# Side-chain changes at an antibody interface with NrdH-redoxin

Target, NrdH-redoxin: MTRVVLYGRAGCHLCDEAREVVRTVCDETGADWSEVDIDTAQHPGRDLVGELGELVPVVEVDGVQQGYWRIDANRLRRTLTPAGPRPLA

Starting antibody Fv: VH: QVQLQESGAGLVKPSETLSLTCGVAGGYDGQSFWSWIRQPPGKGLEWIGEINDYGRVPYNPSLKSRVTISVDTSKSQFSLKLSSVTAADTAVYYCARWLGDSPSDDDFYYWGQGTLVTVSS VL: DIQMTQSPSILSASVGDRVTITCRASQSFIGQLAWYQQKPGKAPTLVIYDDSTDTSGVPSRFSGTESGTEFTLTISSLQPDDFATYYCQQLQRPPHTFGQGTKLEIK

Co-folded model of the target and the binder:
């Protein structure tokens, strides 16, 4: 079961950068990941181009968006490694 | 070290086009995302839109029909045009640089000083 | 669109007090929330980005938490320089909506 999904499109330089972040963090944490091309993928019930076309690359973890355009490796790592809310100080 | 400076006419007549330019001192790095934000006098902040180097320009849906944001990397400048203005468009306009989702020692979301634009006949 | 509801609108406090300002999002997200401080006539300045950044130049008395749709900014011991207006902004997706602001006033 794929926890991390990278939505992208061909010829997208930001997507190339995001892919390296996702690959690195998923290798470190042992999470499975996949990439979806929003222009070619068949996805019943979702209009990926309409939803994500201005935002690619988009990363989702367990169906929850983690970022768009540039992806923070540290936040992605924290999401894939269990952590609670930071307490009030 | 990046410095942002808004410039343009401070007074615009109703129905005309508001036009602002943001100059980027310290050079253009090719990695930044550029934003416009506004604040009506005595009120809160409203995000207008942003642009990246690859031509993606998300706008605030409330302004999308009237707004254009563009970048000129050769001049280290980016601009805002807002057409068909009314008194409701009177605000301090800020330009900002955003490096994306990457906190660092550099200014992550660095704001210009702001410029007041008044829409009045 | 993600709406940000900020509370309180006005907070009166004294130097040395501990205060908490809250933003609630209409949808949950993780990280990608900024807190700004704005003084009259000045541009906003970043206080906290995400839930745990060591933002350069920001005193350690500022801290943030997040849980689901609720995000907080806490100042553990108010100093005179902290009286200002504070805003949250979600950066998860456009439009990058702001909370309506909290004016932190001297009691």
């Amino acid at each position: 079961m794929t926890r991390v999904v990278l939505y992208g499109r061909a010829g997208c330089h930001l997507c190339d950068e995001a892919r390296e972040v996702v690959r690195t963090v998923c290798d470190e944490t042992g999470a499975d990941w996949s990439e979806v091309d929003i222009d070619t993928a068949q996805h019943p019930g979702r209009d990926l181009v309409g939803e994500l076309g201005e935002l690619v690359p988009v990363v989702e973890v367990d169906g929850v968006q983690q970022g768009y355009w540039r992806i923070d490796a540290n936040r992605l790592r924290r999401t894939l490694t269990p952590a609670g809310p930071r307490p009030l100080a | 070290q990046v410095q942002l400076q808004e410039s343009g006419a401070g007074l615009v007549k109703p129905s005309e086009t508001l036009s602002l330019t943001c100059g980027v001192a310290g050079g253009y790095d090719g990695q930044s995302f550029w934003s416009w934000i506004r604040q009506p006098p005595g009120k809160g902040l409203e995000w207008i839109g942003e642009i990246n180097d690859y031509g993606r320009v998300p706008y605030n849906p409330s302004l999308k029909s009237r707004v254009t944001i563009s970048v000129d990397t050769s001049k280290s400048q980016f601009s805002l045009k807002l057409s068909s203005v009314t008194a409701a468009d009177t605000a301090v306009y800020y330009c900002a640089r955003w490096l994306g989702d990457s906190p660092s020692d550099d200014d992550f979301y660095y704001w210009g000083q702001g410029t007041l634009v008044t829409v009045s006949s | 669109d993600i709406q940000m509801t900020q509370s309180p609108s006005i907070l009166s406090a004294s130097v040395g007090d501990r205060v908490t300002i809250t933003c609630r999002a209409s949808q949950s997200f993780i990280g990608q929330l900024a807190w700004y401080q704005q003084k009259p006539g000045k541009a906003p300045t970043l206080v906290i980005y995400d839930d745990s950044t060591d933002t350069s130049g920001v005193p350690s008395r500022f801290s943030g938490t997040e849980s689901g749709t609720e995000f907080t900014l806490t100042i553990s011991s108010l100093q005179p320089d902290d009286f200002a207006t504070y805003y949250c902004q979600q950066l998860q997706r456009p439009p990058h909506t702001f909370g309506q602001g909290t004016k932190l006033e001297i009691k």

Binder residues are marked HC (heavy chain) or LC (light chain), and unmarked residues belong to the target. Numbering is sequential along each chain, with no antibody scheme applied. All structures and rankings came from prediction, and none reflects a measured affinity.

The site centred on the target's Tyr68, Trp69 and Arg70, which met HC Phe33, HC Glu50 and LC His96, among others. On one flank, CDR-H2 lay against His13 and Leu14. On the other, CDR-H3 and the light chain faced Asp72 and a helix carrying Arg75 and Arg78. Each step tested one mutation against the baseline, the best design up to that point.

## The light chain beside Arg75 and Tyr68

In step 1, LC Gln32Phe left computed binding about the same and was not kept. The glutamine in CDR-L1 had rested against Arg75, and the larger ring also reached Gln66 and Gly67. However, the pose shifted and LC Asp51 lost its salt bridge to Arg78, so the added packing may have been offset elsewhere.

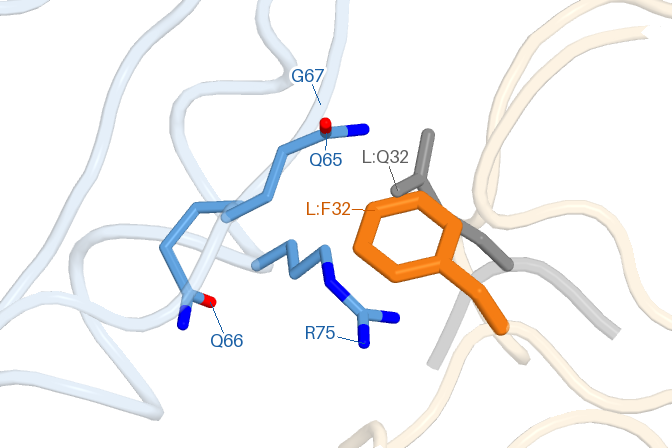
LC Gln32Phe near Gln66, Gly67 and Arg75, with the old side chain in gray, the new one in orange and target residues in blue. These views use one predicted model apiece and draw its polar contacts as dashes; the text follows the consensus of the predictions, so the two can differ.

Step 2, LC His96Phe, ranked lower. The histidine in CDR-L3 had both packed against Tyr68 and hydrogen-bonded to it. Phenylalanine offers a ring without a polar group, so the missing bond was a plausible cause, although the variant could not be placed reliably on the target.

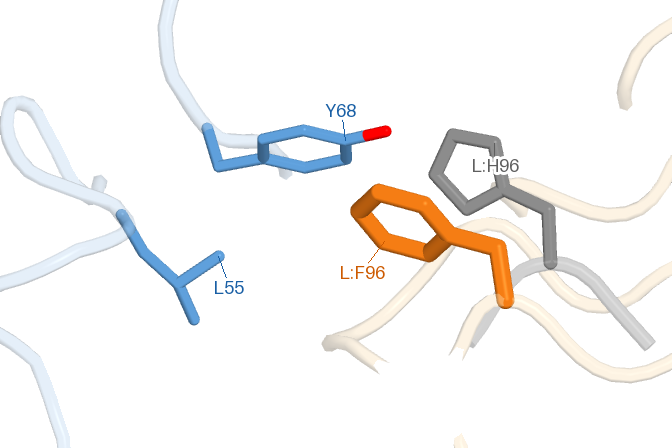
LC His96Phe with the target's Leu55 and Tyr68.

LC Ile30Thr, in step 3, ranked about level, and the starting design remained the baseline. The isoleucine in CDR-L1 had only grazed Gln66, Arg75 and Thr79, and the smaller threonine made no lasting contact. HC Asp101 also lost its salt bridge to Arg75, suggesting that this ion pair alone was not decisive.

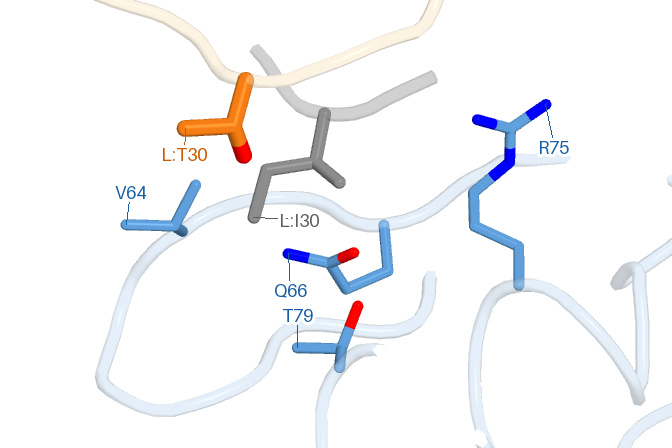
LC Ile30Thr beside Val64, Gln66, Arg75 and Thr79.

## The target's Tyr68 to Arg75 stretch

Computed binding went up with HC Pro103Gly in step 4, and this variant became the baseline. Neither residue at this CDR-H3 position did more than brush Asp72. Nearby, though, HC Asp101 gained a backbone-to-backbone hydrogen bond with Asp72, while packing was lost between HC Phe33 and Leu14 and between LC Gln92 and Gln65. Replacing rigid proline with flexible glycine probably let the loop settle against the target's main chain.

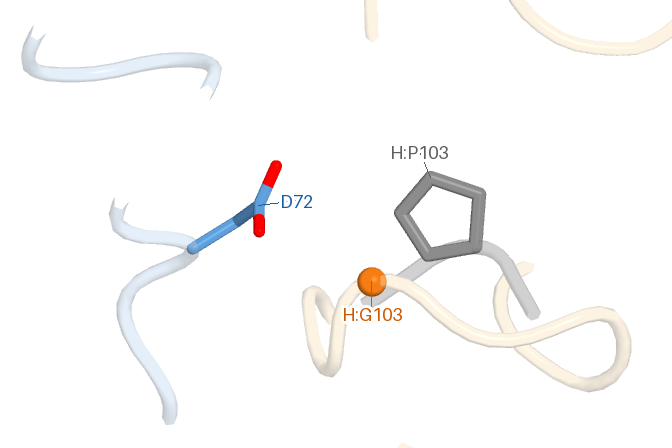
HC Pro103Gly with the target's Asp72.

In step 5, HC Asp101Leu sent computed binding down. The aspartate had bonded to the backbone of Asp72 and formed a salt bridge with Arg75, despite lying near Asp72's negative charge. Leucine would remove both the repulsion and the attraction, leaving a hydrophobic group among charged neighbours. Its pose was too uncertain to confirm that reading.

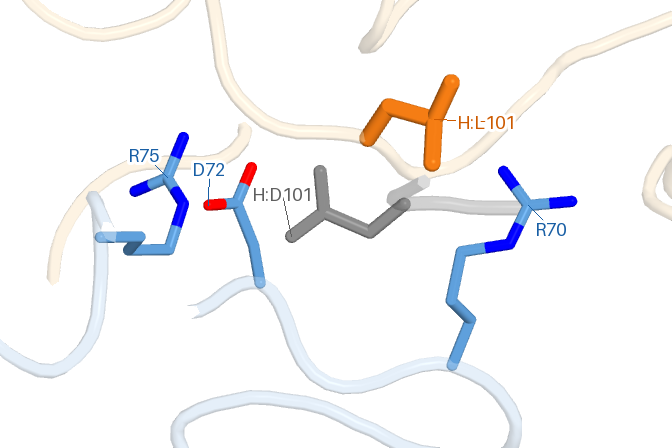
HC Asp101Leu among Arg70, Asp72 and Arg75.

The HC Phe33Arg variant of step 6 ranked lower. The phenylalanine in CDR-H1 had lain against Trp69 and Arg70; arginine kept Trp69 and hydrogen-bonded to Tyr68, but left Arg70. Backbone hydrogen bonds from HC Gln31 and HC Leu99 to Arg70 disappeared, as did the one from HC Asp101 to Asp72. The new polar contact apparently could not replace the ring's support for this network.

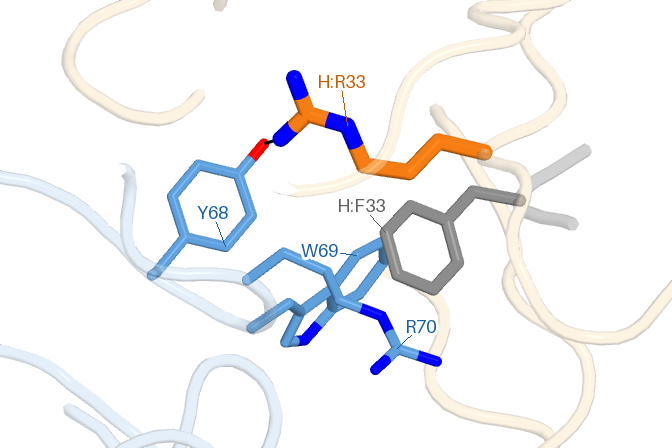
HC Phe33Arg with Tyr68, Trp69 and Arg70.

Step 7 introduced LC Gly31Asp, and computed binding went down. The glycine in CDR-L1 had been in marginal contact with Arg75, and the variant gave no dependable pose. An acid might seem suited to an arginine neighbour, but this position may have needed glycine's small size or backbone freedom.

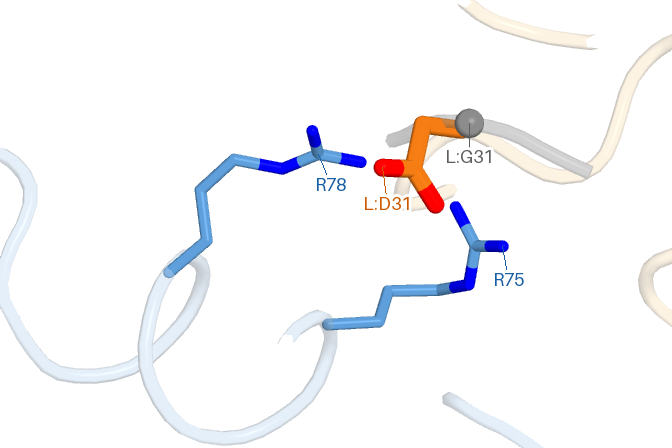
LC Gly31Asp, laid onto the earlier design's pose, with Arg75 and Arg78.

HC Glu50Asp ranked lower in step 8. The shorter acid in CDR-H2 still hydrogen-bonded to Tyr68 and touched Trp69, but no longer packed against Tyr68. HC Val57 also lost its backbone hydrogen bond to the target's Glu54, and new packing by HC Trp98 and LC Gln92 did not compensate. Since the charge was unchanged, glutamate's reach seemed to matter.

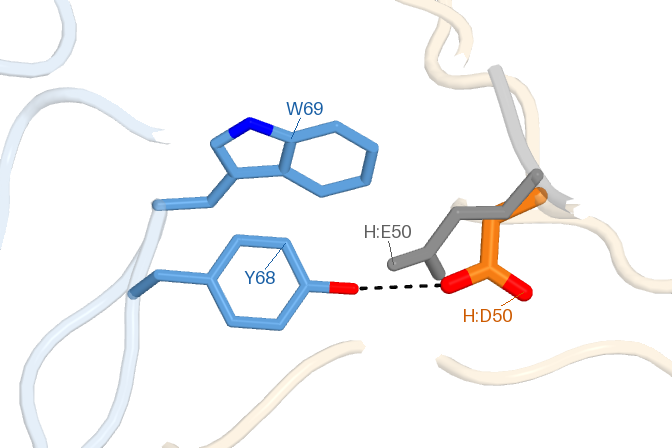
HC Glu50Asp beside Tyr68 and Trp69.

With HC Phe33Ser in step 9, computed binding went down. Serine retained the contact with Trp69 but not that with Arg70. Although hydrogen bonds formed elsewhere, the backbone bonds from HC Leu99 to Arg70 and from HC Asp101 to Asp72 were lost again. Similar losses with a small neutral residue and a long charged one pointed to the missing ring as the shared cause.

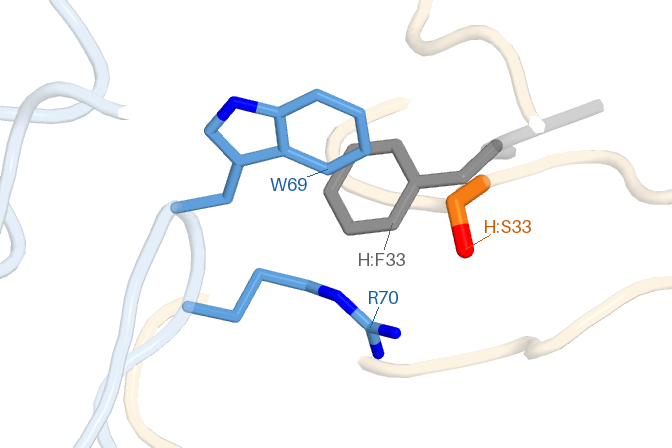
HC Phe33Ser with Trp69 and Arg70.

## The helical flanks

Step 10, LC Ile30Asp, ranked higher, making HC Pro103Gly + LC Ile30Asp the baseline. In the preceding baseline, the isoleucine had leaned on Thr79. Aspartate instead formed a salt bridge with Arg78 and a backbone hydrogen bond to Arg75, and HC Phe33 regained Leu14. Neutral threonine had made no difference here earlier, so the gain probably came from matching the helix's positive charge.

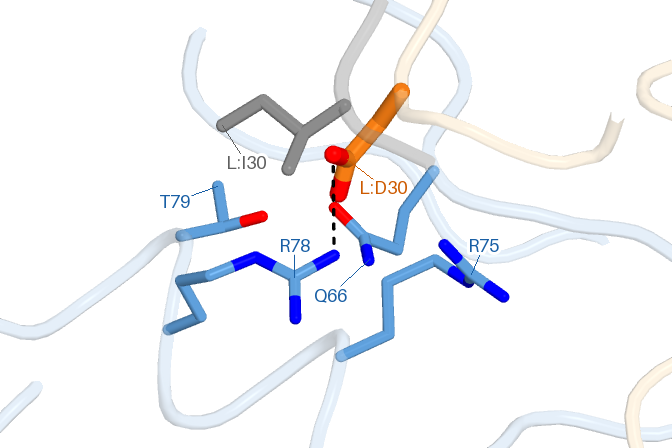
LC Ile30Asp near Gln66, Arg75, Arg78 and Thr79.

In step 11, HC Tyr54Glu moved computed binding up and was carried forward. The tyrosine in CDR-H2 had simply packed against His13 and Leu14. Glutamate kept those contacts, reached Cys12, and hydrogen-bonded to the His13 side chain and the backbone of His13 and Leu14. Backbone NH groups at the start of a helix lack their usual partners, which may explain why a carboxylate suited this spot.

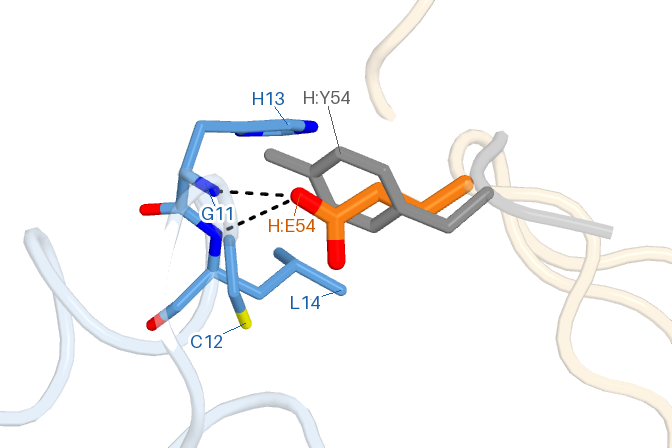
HC Tyr54Glu with Gly11, Cys12, His13 and Leu14.

## The heavy-chain loops and CDR-L1

Computed binding was essentially unchanged by HC Ile51Val in step 12, and the baseline stood. Both side chains in CDR-H2 scarcely reached Trp69, so trimming a methyl group removed little from the interface.

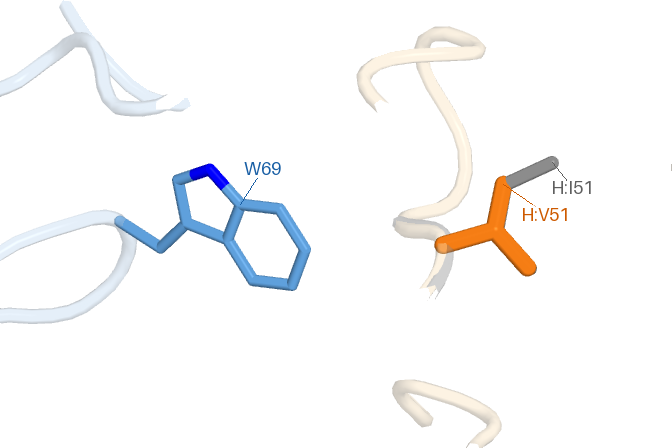
HC Ile51Val with the target's Trp69.

HC Asp101Glu, in step 13, ranked far lower. The aspartate's backbone bond to Asp72, its salt bridge to Arg75 and its packing against both gave way to a faint contact with Arg70. The charge was the same, so the extra methylene probably did not fit. Together with the leucine result, this suggested a need for both short length and polarity.

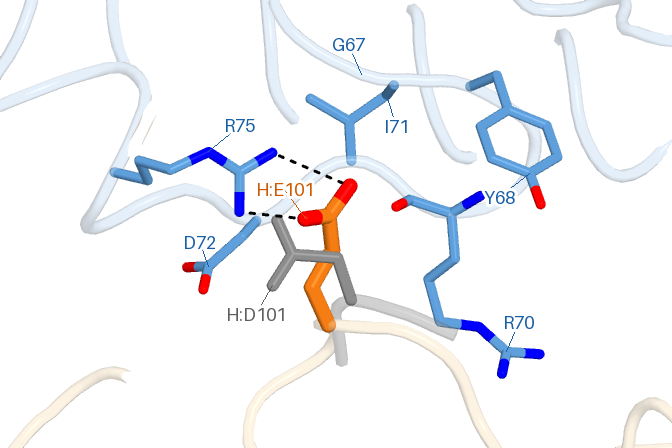
HC Asp101Glu near Arg70, Ile71, Asp72 and Arg75.

In step 14, HC Val57Ala ranked about even and was not adopted. This CDR-H2 residue bonded to the target's Glu54 through its backbone, which alanine did as well.

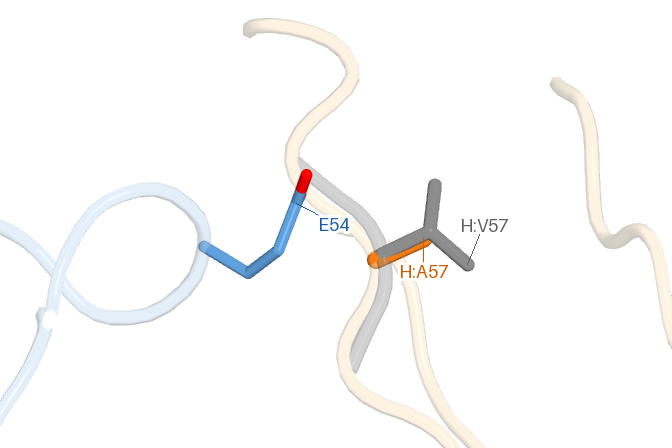
HC Val57Ala with the target's Glu54.

Computed binding went down sharply with HC Trp98Met in step 15. The tryptophan had touched Tyr68 only lightly, and methionine made no consistent contact, so direct contacts explained little. However, HC Leu99 and HC Asp101 lost their backbone bonds to Arg70 and Asp72, respectively. The bulky indole may have braced CDR-H3 in the shape those bonds required.

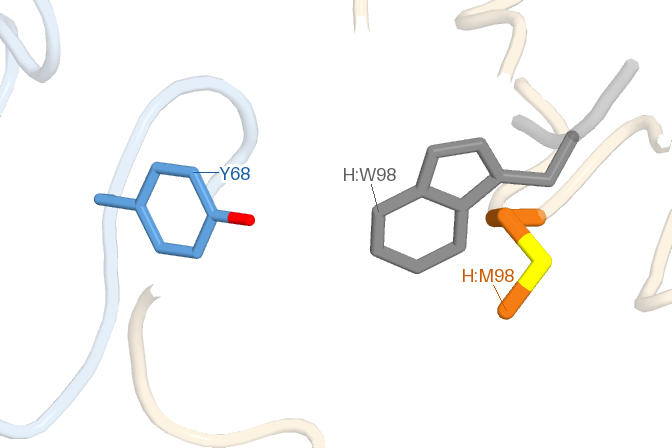
HC Trp98Met beside the target's Tyr68.

Step 16, HC Phe33Met, ranked much lower. Methionine preserved the packing against Trp69 and Arg70 but lost Leu14. Across the interface, LC Asp30 lost its backbone bond to Arg75 and LC Gln92 its bond to the backbone of Gln66, while other polar contacts formed. Hydrophobicity alone appeared insufficient, and all the replacements tried here were consistent with a need for a flat, rigid ring.

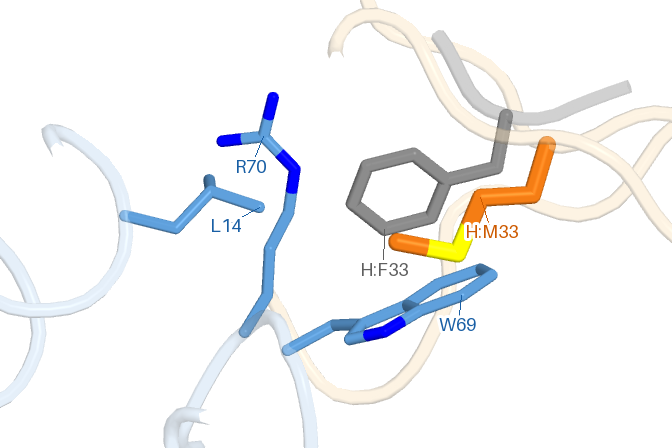
HC Phe33Met with Leu14, Trp69 and Arg70.

LC Phe29Leu took computed binding down in step 17. Neither residue at this CDR-L1 position held a contact with the target. LC Asp30 gained packing against Arg75, while LC Gln92 lost its bond to the backbone of Gln66. An indirect effect on loop shape was possible, but the contacts did not settle the cause.

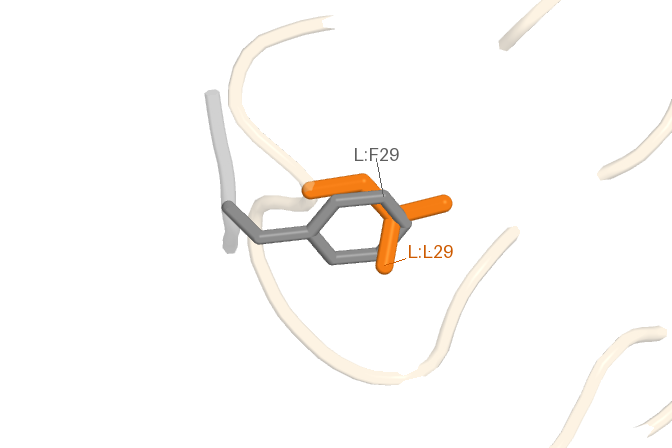
LC Phe29Leu, with no target residue close enough to be drawn.

## The whole interface

The best design was HC Pro103Gly + LC Ile30Asp + HC Tyr54Glu. It ranked far higher than the start, and its interface was predicted with confidence.

Its sequence: VH: QVQLQESGAGLVKPSETLSLTCGVAGGYDGQSFWSWIRQPPGKGLEWIGEINDEGRVPYNPSLKSRVTISVDTSKSQFSLKLSSVTAADTAVYYCARWLGDSGSDDDFYYWGQGTLVTVSS VL: DIQMTQSPSILSASVGDRVTITCRASQSFDGQLAWYQQKPGKAPTLVIYDDSTDTSGVPSRFSGTESGTEFTLTISSLQPDDFATYYCQQLQRPPHTFGQGTKLEIK

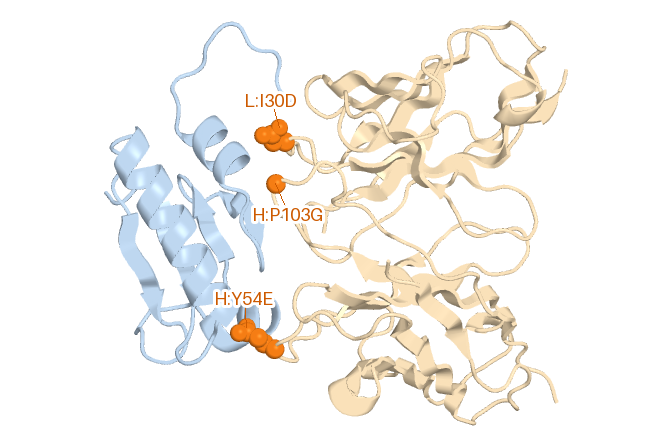
The whole final complex, with the target in pale blue, the binder in pale orange and the side chains that differ from the start as orange spheres.

At the centre of the site, the predictions favored an aromatic ring at HC 33 against Leu14, Trp69 and Arg70. Around Tyr68, they favored side chains able both to pack and to hydrogen-bond, namely HC Glu50 and LC His96. In CDR-H3, they favored bulky HC Trp98, short acidic HC Asp101 and flexible HC Gly103, a combination associated with backbone bonds to Arg70 and Asp72. On the flanks, they favored well-placed acids: HC Glu54 at His13 and Leu14, and LC Asp30 facing Arg78.

Smaller side chains at HC 51 and HC 57, or a ring at LC 32, made little predicted difference. The predictions argued against adding an acid at LC 31, changing the length of the acids at HC 50 and HC 101, and replacing the aromatics at HC 33, HC 98 or LC 29, even where a ring made little or no contact with the target.